Biochemist: The target is uracil phosphoribosyltransferase: MHIHYISEQNSILNHFLAQIRDIHIQKDSMRFRKNIERIGEIMAYELSKTLEYRAIDVQTPLGIKHTTTIAEPVVLCSILRAGLALHQGFMNFFDNAENGFVSAYRHHYDNDDKFDILVEYQAAPSFEGKNLILIDPMLATGQSIVAVLHKLHLEQKPKEIHIAVVIATPEGIDYLQKNLPENCHLWVAALDDRLNEKNYILPGLGDAGDLAYGSKL

The starting minibinder is: GRSFTIREFFEEAAREGLGVPRSDVEAMERIQGSYSVNIKFPPDDPRYLEALREILDFATAVVARRER

Predicted complex (target, then binder):
Amino acid sequence: MHIHYISEQNSILNHFLAQIRDIHIQKDSMRFRKNIERIGEIMAYELSKTLEYRAIDVQTPLGIKHTTTIAEPVVLCSILRAGLALHQGFMNFFDNAENGFVSAYRHHYDNDDKFDILVEYQAAPSFEGKNLILIDPMLATGQSIVAVLHKLHLEQKPKEIHIAVVIATPEGIDYLQKNLPENCHLWVAALDDRLNEKNYILPGLGDAGDLAYGSKL
Amino acid sequence: GRSFTIREFFEEAAREGLGVPRSDVEAMERIQGSYSVNIKFPPDDPRYLEALREILDFATAVVARRER
């Protein structure tokens, strides 16, 4: 697995990360979604540098520019609903990309700490031979990402698999490394300390889905 | 569960009172090619209508971004 830590150098990314974490600023859902979207745009730019390119000629009114474009199509696929704002950031830059999503959740059994990851529904184009970007803002345990990718990968063979997350833990990264192909790319805006006993990211930011779109009943 | 083409999905959403303009359906078909929708649970599950709404909202956002 190729792991990219986007916040290794100070940049405007630090500003957006601080605002999604701040207990007062994050209460503004519109700003929370906008900051996640901006993080997605930054991540899309950095990710694009690792893709394969092909030569093209561009006719201007004044001549021909010899340049490059991305060799294979990009498919943006998010895990709902927390991934939607991050997805928009990617779509703003990969503006010819096809788009999909998967709804997955943790199912807890009565009187037991055990759970399964269940995929309830999906809507997606073909990603056979394409650059798949799986979008999920939080890499906590990594179980949802692995479950989704195992389901998708059994059916189709993408050219490249990229996973884009805003906040990750060492535990989640280790789980992805053990359960995913070595040629996958992981993009991380920020690495946090650990999971708590309820598998929440510490210091994290809270519940990204609830902060963006309101609590579920 | 059920599987839908994008056209079948919009027809199903319309039957549940979640219809959109035909131009949005045609745009989505043009933009997304081999798009398919799969819903694990049956129509009488309380979560079915929520799934239709979330899928429709996503599809509408894709159309709005790409057609503008």

Structural biologist: All the structures here are models, so every effect on binding is a prediction, not a measurement.

Biochemist: What happens with Y35E, S36F and F58V in the binder?

Structural biologist: Tyr35 lies against target Ala123 through Pro125, Ser36 pairs its backbone with target Ala124, and Phe58 covers a target patch including Leu84 and Phe101. The mutant is predicted to be deleterious. It has no reliable placement, so contacts cannot assign blame.

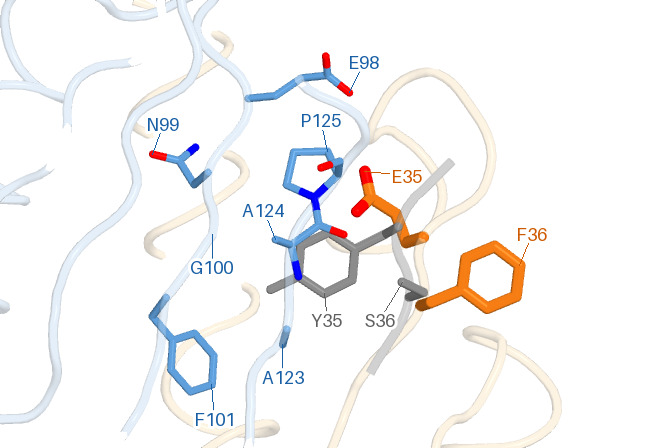
Y35E and S36F overlaid on the earlier pose near target Phe101 and Ala123 through Pro125, with old side chains gray, new ones orange and target residues blue. Dashes in these pictures mark polar contacts in a single prediction; the text counts only contacts that most of the models share.

Biochemist: And G33P, S36R and R65N?

Structural biologist: Gly33 grazes target Glu98, Ser36 makes that backbone bond, and helical Arg65 touches target Met91 and hydrogen-bonds to Asn92. Predicted to be strongly beneficial, this set becomes the baseline. Arg36 keeps the backbone bond, Asn65 bonds to target Gln88 and the Met91 backbone, and binder Gln32 gains a bond to target Asn99. Pro33 has no lasting contact but may stiffen its loop. Any of the three could be responsible.

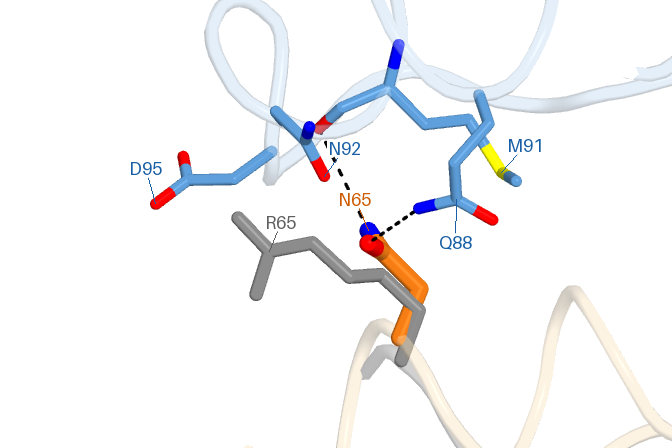
R65N beside target Gln88, Met91 and Asn92.

Biochemist: What about E50Y with V62W?

Structural biologist: From the same binder helix, Glu50 forms a salt bridge with target Lys216 and Val62 rests on target Asn99. The pair is predicted to be deleterious. Tyr50 only brushes target Tyr121, while Trp62 reaches target Met91 and binder Asn65 loses its bond there. The large indole may crowd that spot.

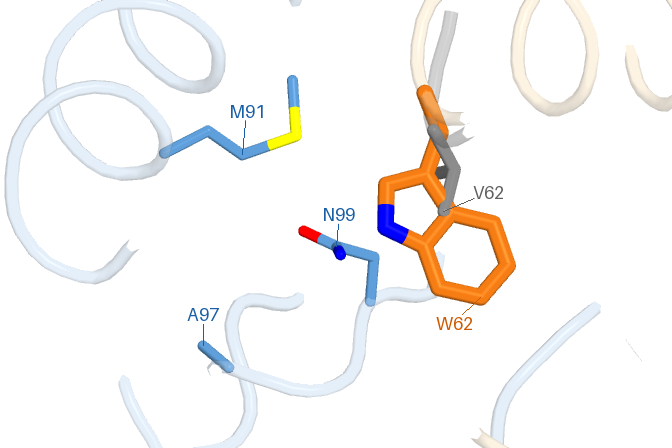
V62W near target Met91, Ala97 and Asn99.

Biochemist: How do K40D and E50D fare?

Structural biologist: Lys40 bonds to target Tyr105 and pairs its backbone with Glu120, while Glu50 has its salt bridge. Together the mutations are predicted to be beneficial, and both carry forward. Asp40 keeps the backbone pairing, but the Tyr105 bond and the salt bridge disappear. The contacts do not explain the gain.

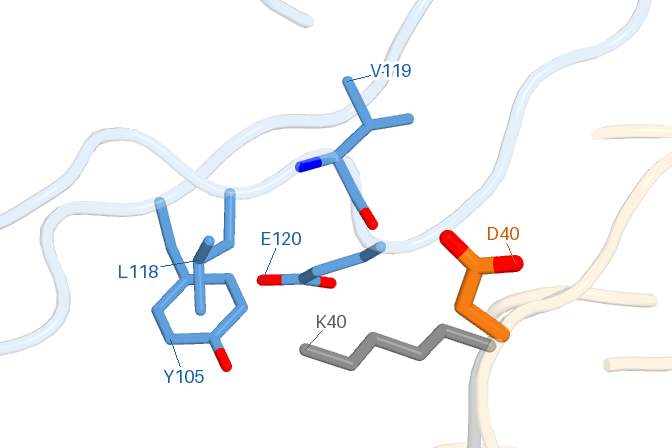
K40D beside target Tyr105 and Glu120.

Biochemist: What do Y35V and I39V do?

Structural biologist: Tyr35 sits in a loop against target Ala123 through Pro125, and Ile39, on the following strand, meets target Tyr121. This mutant is predicted to be strongly deleterious. Both valines keep those partners, but binder Ser34 loses its bond to target Ser126, and binder Phe58 leaves target Leu84. Smaller side chains may fill the interface less well.

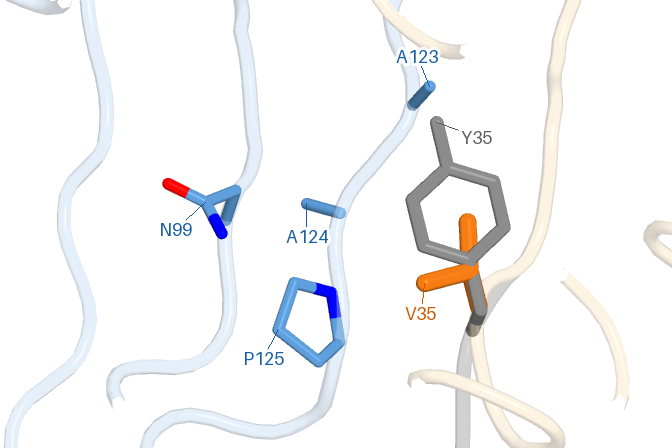
Y35V near target Ala123, Ala124 and Pro125.

Biochemist: And F58Q alone?

Structural biologist: The Phe58 ring extends from the helix onto target Leu84, His87 and Asn99 through Phe101. The mutation is predicted to be beneficial and joins the baseline. Gln58 retains Phe101 and hydrogen-bonds to target Tyr121. Binder Val62 also reaches Phe101, though some packing elsewhere is lost. A polar partner for the tyrosine may be worth more here than broad hydrophobic coverage.

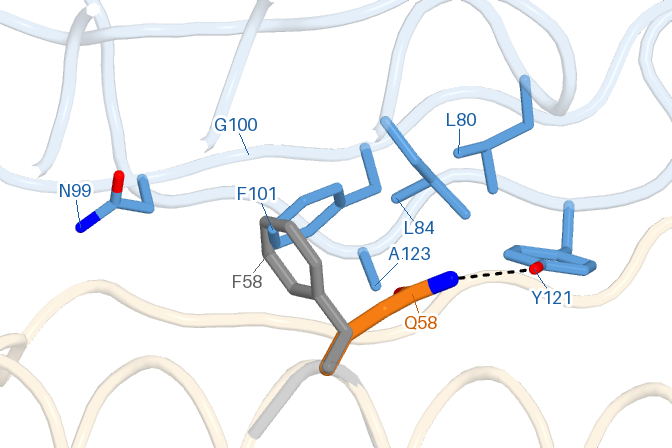
F58Q among target Leu84, Phe101 and Tyr121.

Biochemist: What about R66L?

Structural biologist: Near the helix end, Arg66 bonds to the target's loop backbone at Asp95, Asn96 and Ala97, and to the Asn96 side chain. Leucine is predicted to be strongly deleterious. It merely leans on Asn96, and binder Gln32 and Asn65 each lose a hydrogen bond. The loop's carbonyls probably need donors that a hydrocarbon cannot supply.

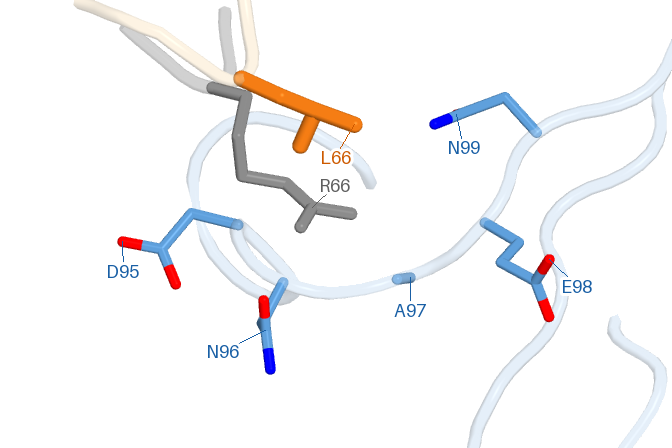
R66L beside target Asp95, Asn96 and Ala97.

Biochemist: How about Q32M with R68E?

Structural biologist: Gln32 touches target Glu98 and bonds to both the backbone and side chain of Asn99. The binder's terminal Arg68 has no stable partner. The combination is predicted to be strongly deleterious, with no dependable bound arrangement. Losing the glutamine amide is a plausible cause, but it is not isolated.

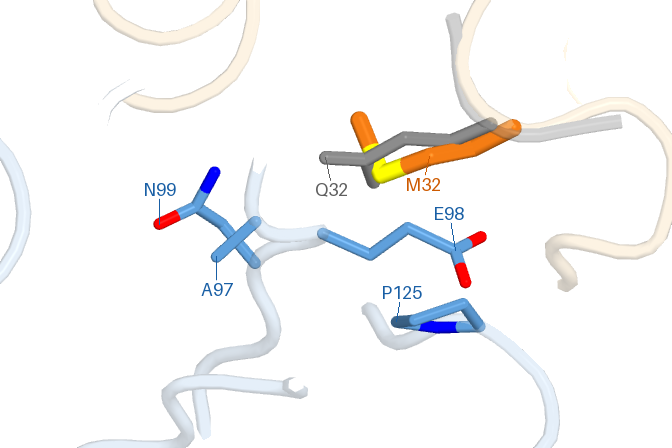
Q32M overlaid on the earlier pose near target Glu98 and Asn99.

Biochemist: And I39T?

Structural biologist: Ile39 presses against target Tyr121, and threonine is predicted to be deleterious there. It trades that packing for a hydrogen bond to the target's Glu120 backbone, suggesting that nonpolar contact with the ring matters more.

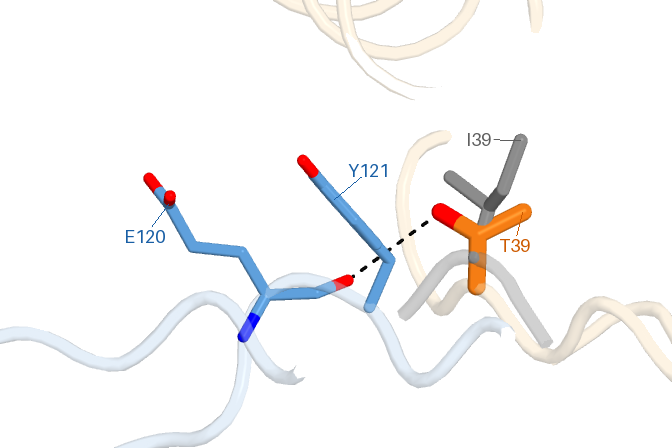
I39T beside target Glu120 and Tyr121.

Biochemist: What does I31K do?

Structural biologist: Ile31, in an earlier helix, only skims target Glu98. The mutation is predicted to be strongly deleterious. Lys31 forms no salt bridge with that glutamate, and binder Gln58 loses its bond to target Tyr121. Lysine might disturb the binder's own packing, but the direct contacts offer no explanation.

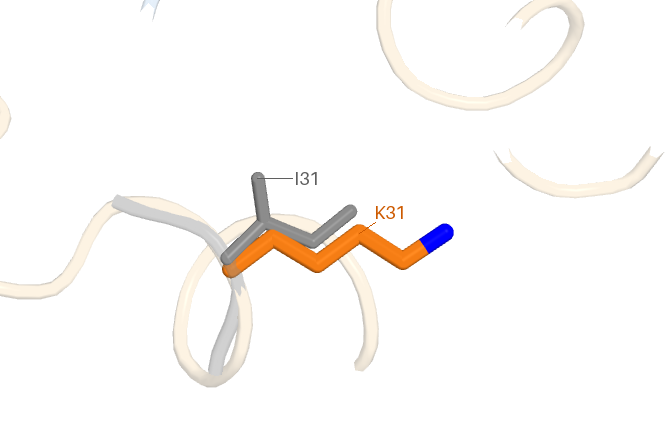
I31K, with no target residue close enough to draw.

Biochemist: And R68V?

Structural biologist: Arg68 makes no persistent target contact. This mutation is predicted to be neutral, so the baseline stands. Valine finds no partner either, as expected outside the interface.

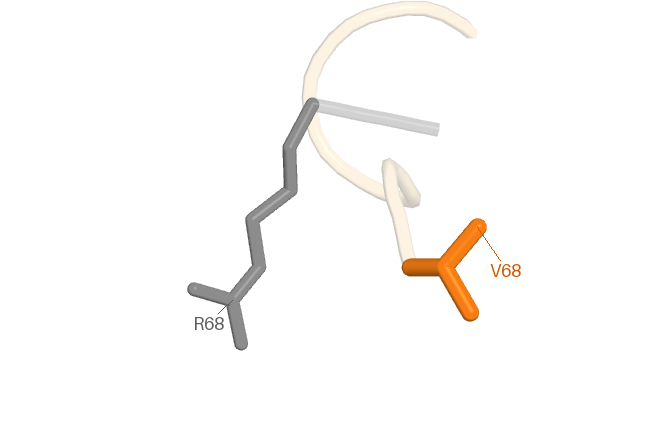
R68V with the old binder laid onto the new pose and no target residue close enough to draw.

Biochemist: What about Q32N, I39N and N65L together?

Structural biologist: Gln32 bonds to target Asn99, Ile39 meets target Tyr121, and Asn65 bonds to the target's Met91 backbone. The trio is predicted to be strongly deleterious. No trustworthy pose emerges, so the shorter amide at 32, added polarity at 39 and lost amide at 65 all remain suspects.

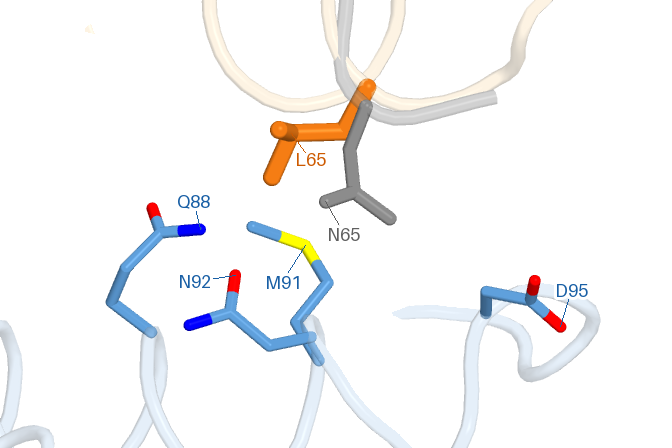
N65L overlaid on the earlier pose near target Gln88, Met91 and Asn92.

Biochemist: How does F41L fare?

Structural biologist: Phe41, in the loop after the strand, lies against target Glu120. Leucine is predicted to be beneficial and enters the baseline. It keeps that contact and adds a backbone-to-backbone hydrogen bond with Glu120. The smaller side chain may let the main chain extend its pairing.

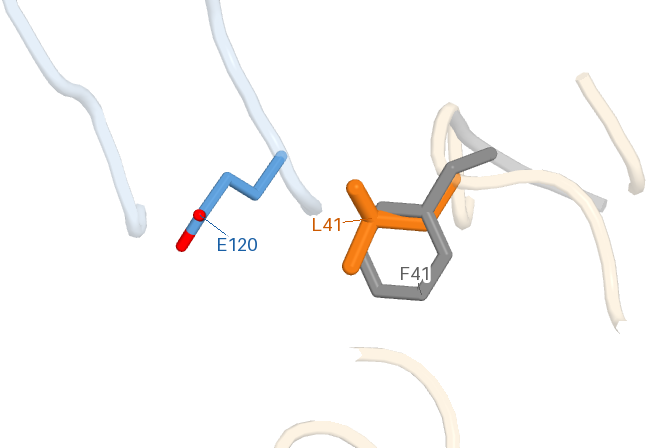
F41L beside target Glu120.

Biochemist: And Y35M, A61I and R66L?

Structural biologist: Tyr35 contacts target Ala123 and Ala124, Ala61 grazes target Met91, and Arg66 bonds to the target loop around Asn96. This mutant is predicted to be strongly deleterious. Met35 still packs and Ile61 makes only glancing contact, while Leu66 loses the loop bonds. Given its effect alone, R66L could account for much of this.

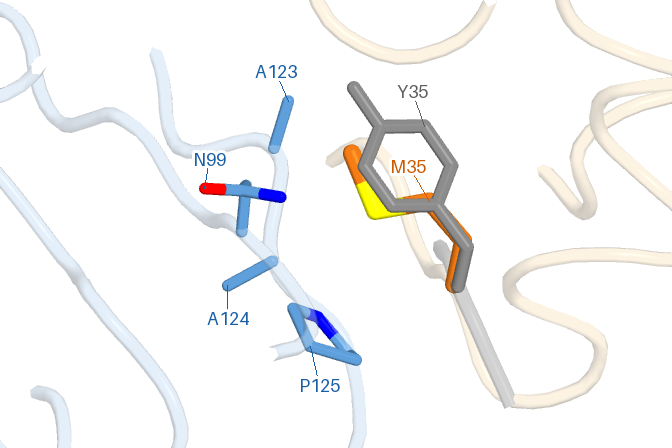
Y35M near target Ala123, Ala124 and Pro125.

Biochemist: What happens with E54V?

Structural biologist: Helical Glu54 both touches and hydrogen-bonds to target Tyr121. The change is predicted to be deleterious. Valine keeps the packing, but the bonds to Tyr121 from binder positions 54 and 58 both vanish, suggesting that they support each other.

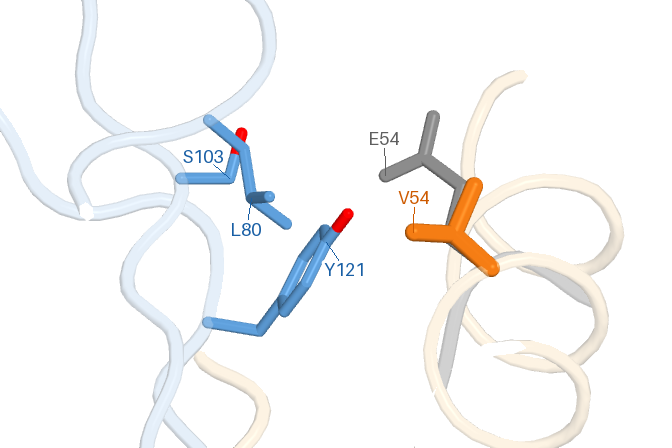
E54V near target Leu80, Ser103 and Tyr121.

Biochemist: What about Q32Y with Y35I?

Structural biologist: Gln32 bonds to target Asn99, and Tyr35 covers target Ala123 and Ala124. The pair is predicted to be strongly deleterious, and its position on the target is uncertain. The binder loop may tolerate neither a bulky ring at 32 nor branching at 35, though the effects cannot be separated.

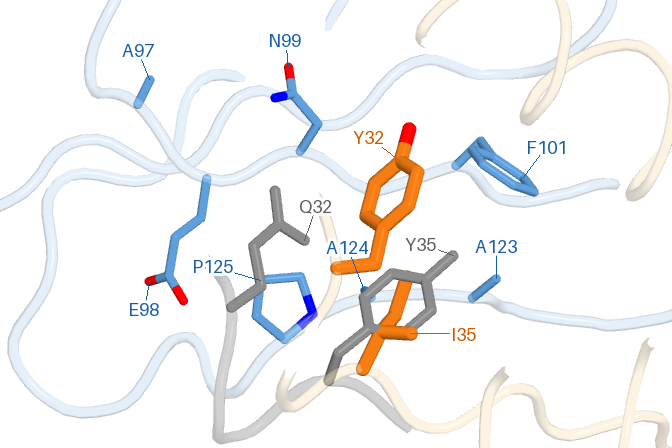
Y35I and Q32Y overlaid on the earlier pose near target Glu98, Asn99, Ala123 and Ala124.

Biochemist: And I39Q?

Structural biologist: Ile39 again starts against target Tyr121. Glutamine is predicted to be deleterious. It hardly reaches target Glu120 or Tyr121, so, as with threonine, lost hydrophobic packing is the likely cost.

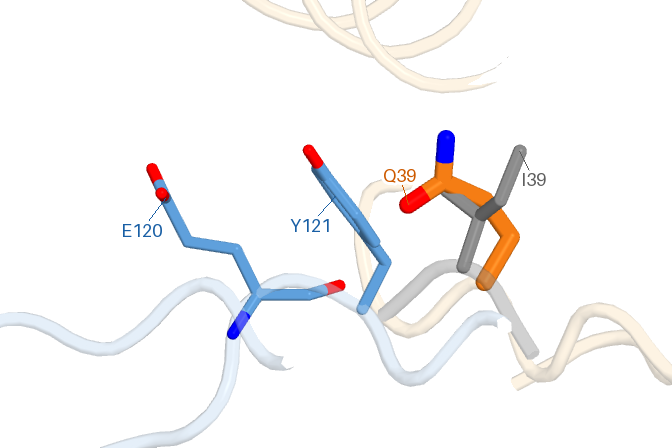
I39Q beside target Glu120 and Tyr121.

Biochemist: Which design comes out best overall?

Structural biologist: The one carrying G33P, S36R, K40D, F41L, E50D, F58Q and R65N, a combination predicted to be strongly beneficial relative to the start: GRSFTIREFFEEAAREGLGVPRSDVEAMERIQPSYRVNIDLPPDDPRYLDALREILDQATAVVANRER

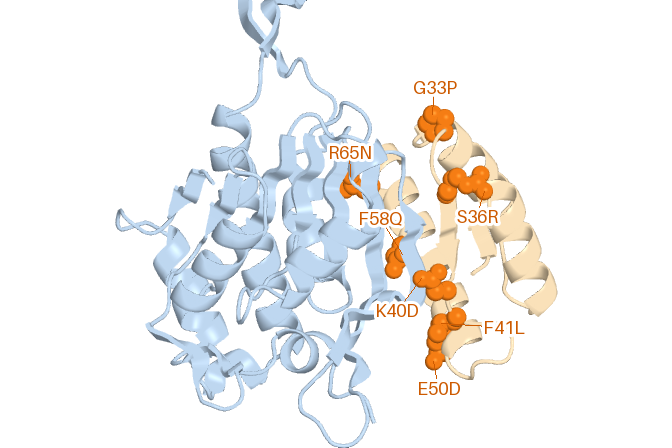
The final complex, with the target pale blue, the binder pale orange and side chains that differ from the start as orange spheres.

Biochemist: So what does this target want from a binder?

Structural biologist: The predictions favor backbone pairing from binder positions 36, 38, 40 and 41 to the target strand at Ala124, Gln122 and Glu120, with leucine preferred over phenylalanine at 41. Around target Tyr121 they favor mixed chemistry: hydrophobic packing from binder Ile39 and hydrogen bonds from binder Glu54 and Gln58.

Along target Asp95 through Asn99, they favor hydrogen-bonding side chains, namely binder Arg66 and probably Gln32. Binder Tyr35 against target Ala123 and Ala124, and binder Asn65 against target Met91, also look suitable, though that evidence comes only from combined mutations.

They disfavor polar residues at binder position 39, aliphatic replacements at 54 or 66, and lysine at 31, while position 68 appears to tolerate valine.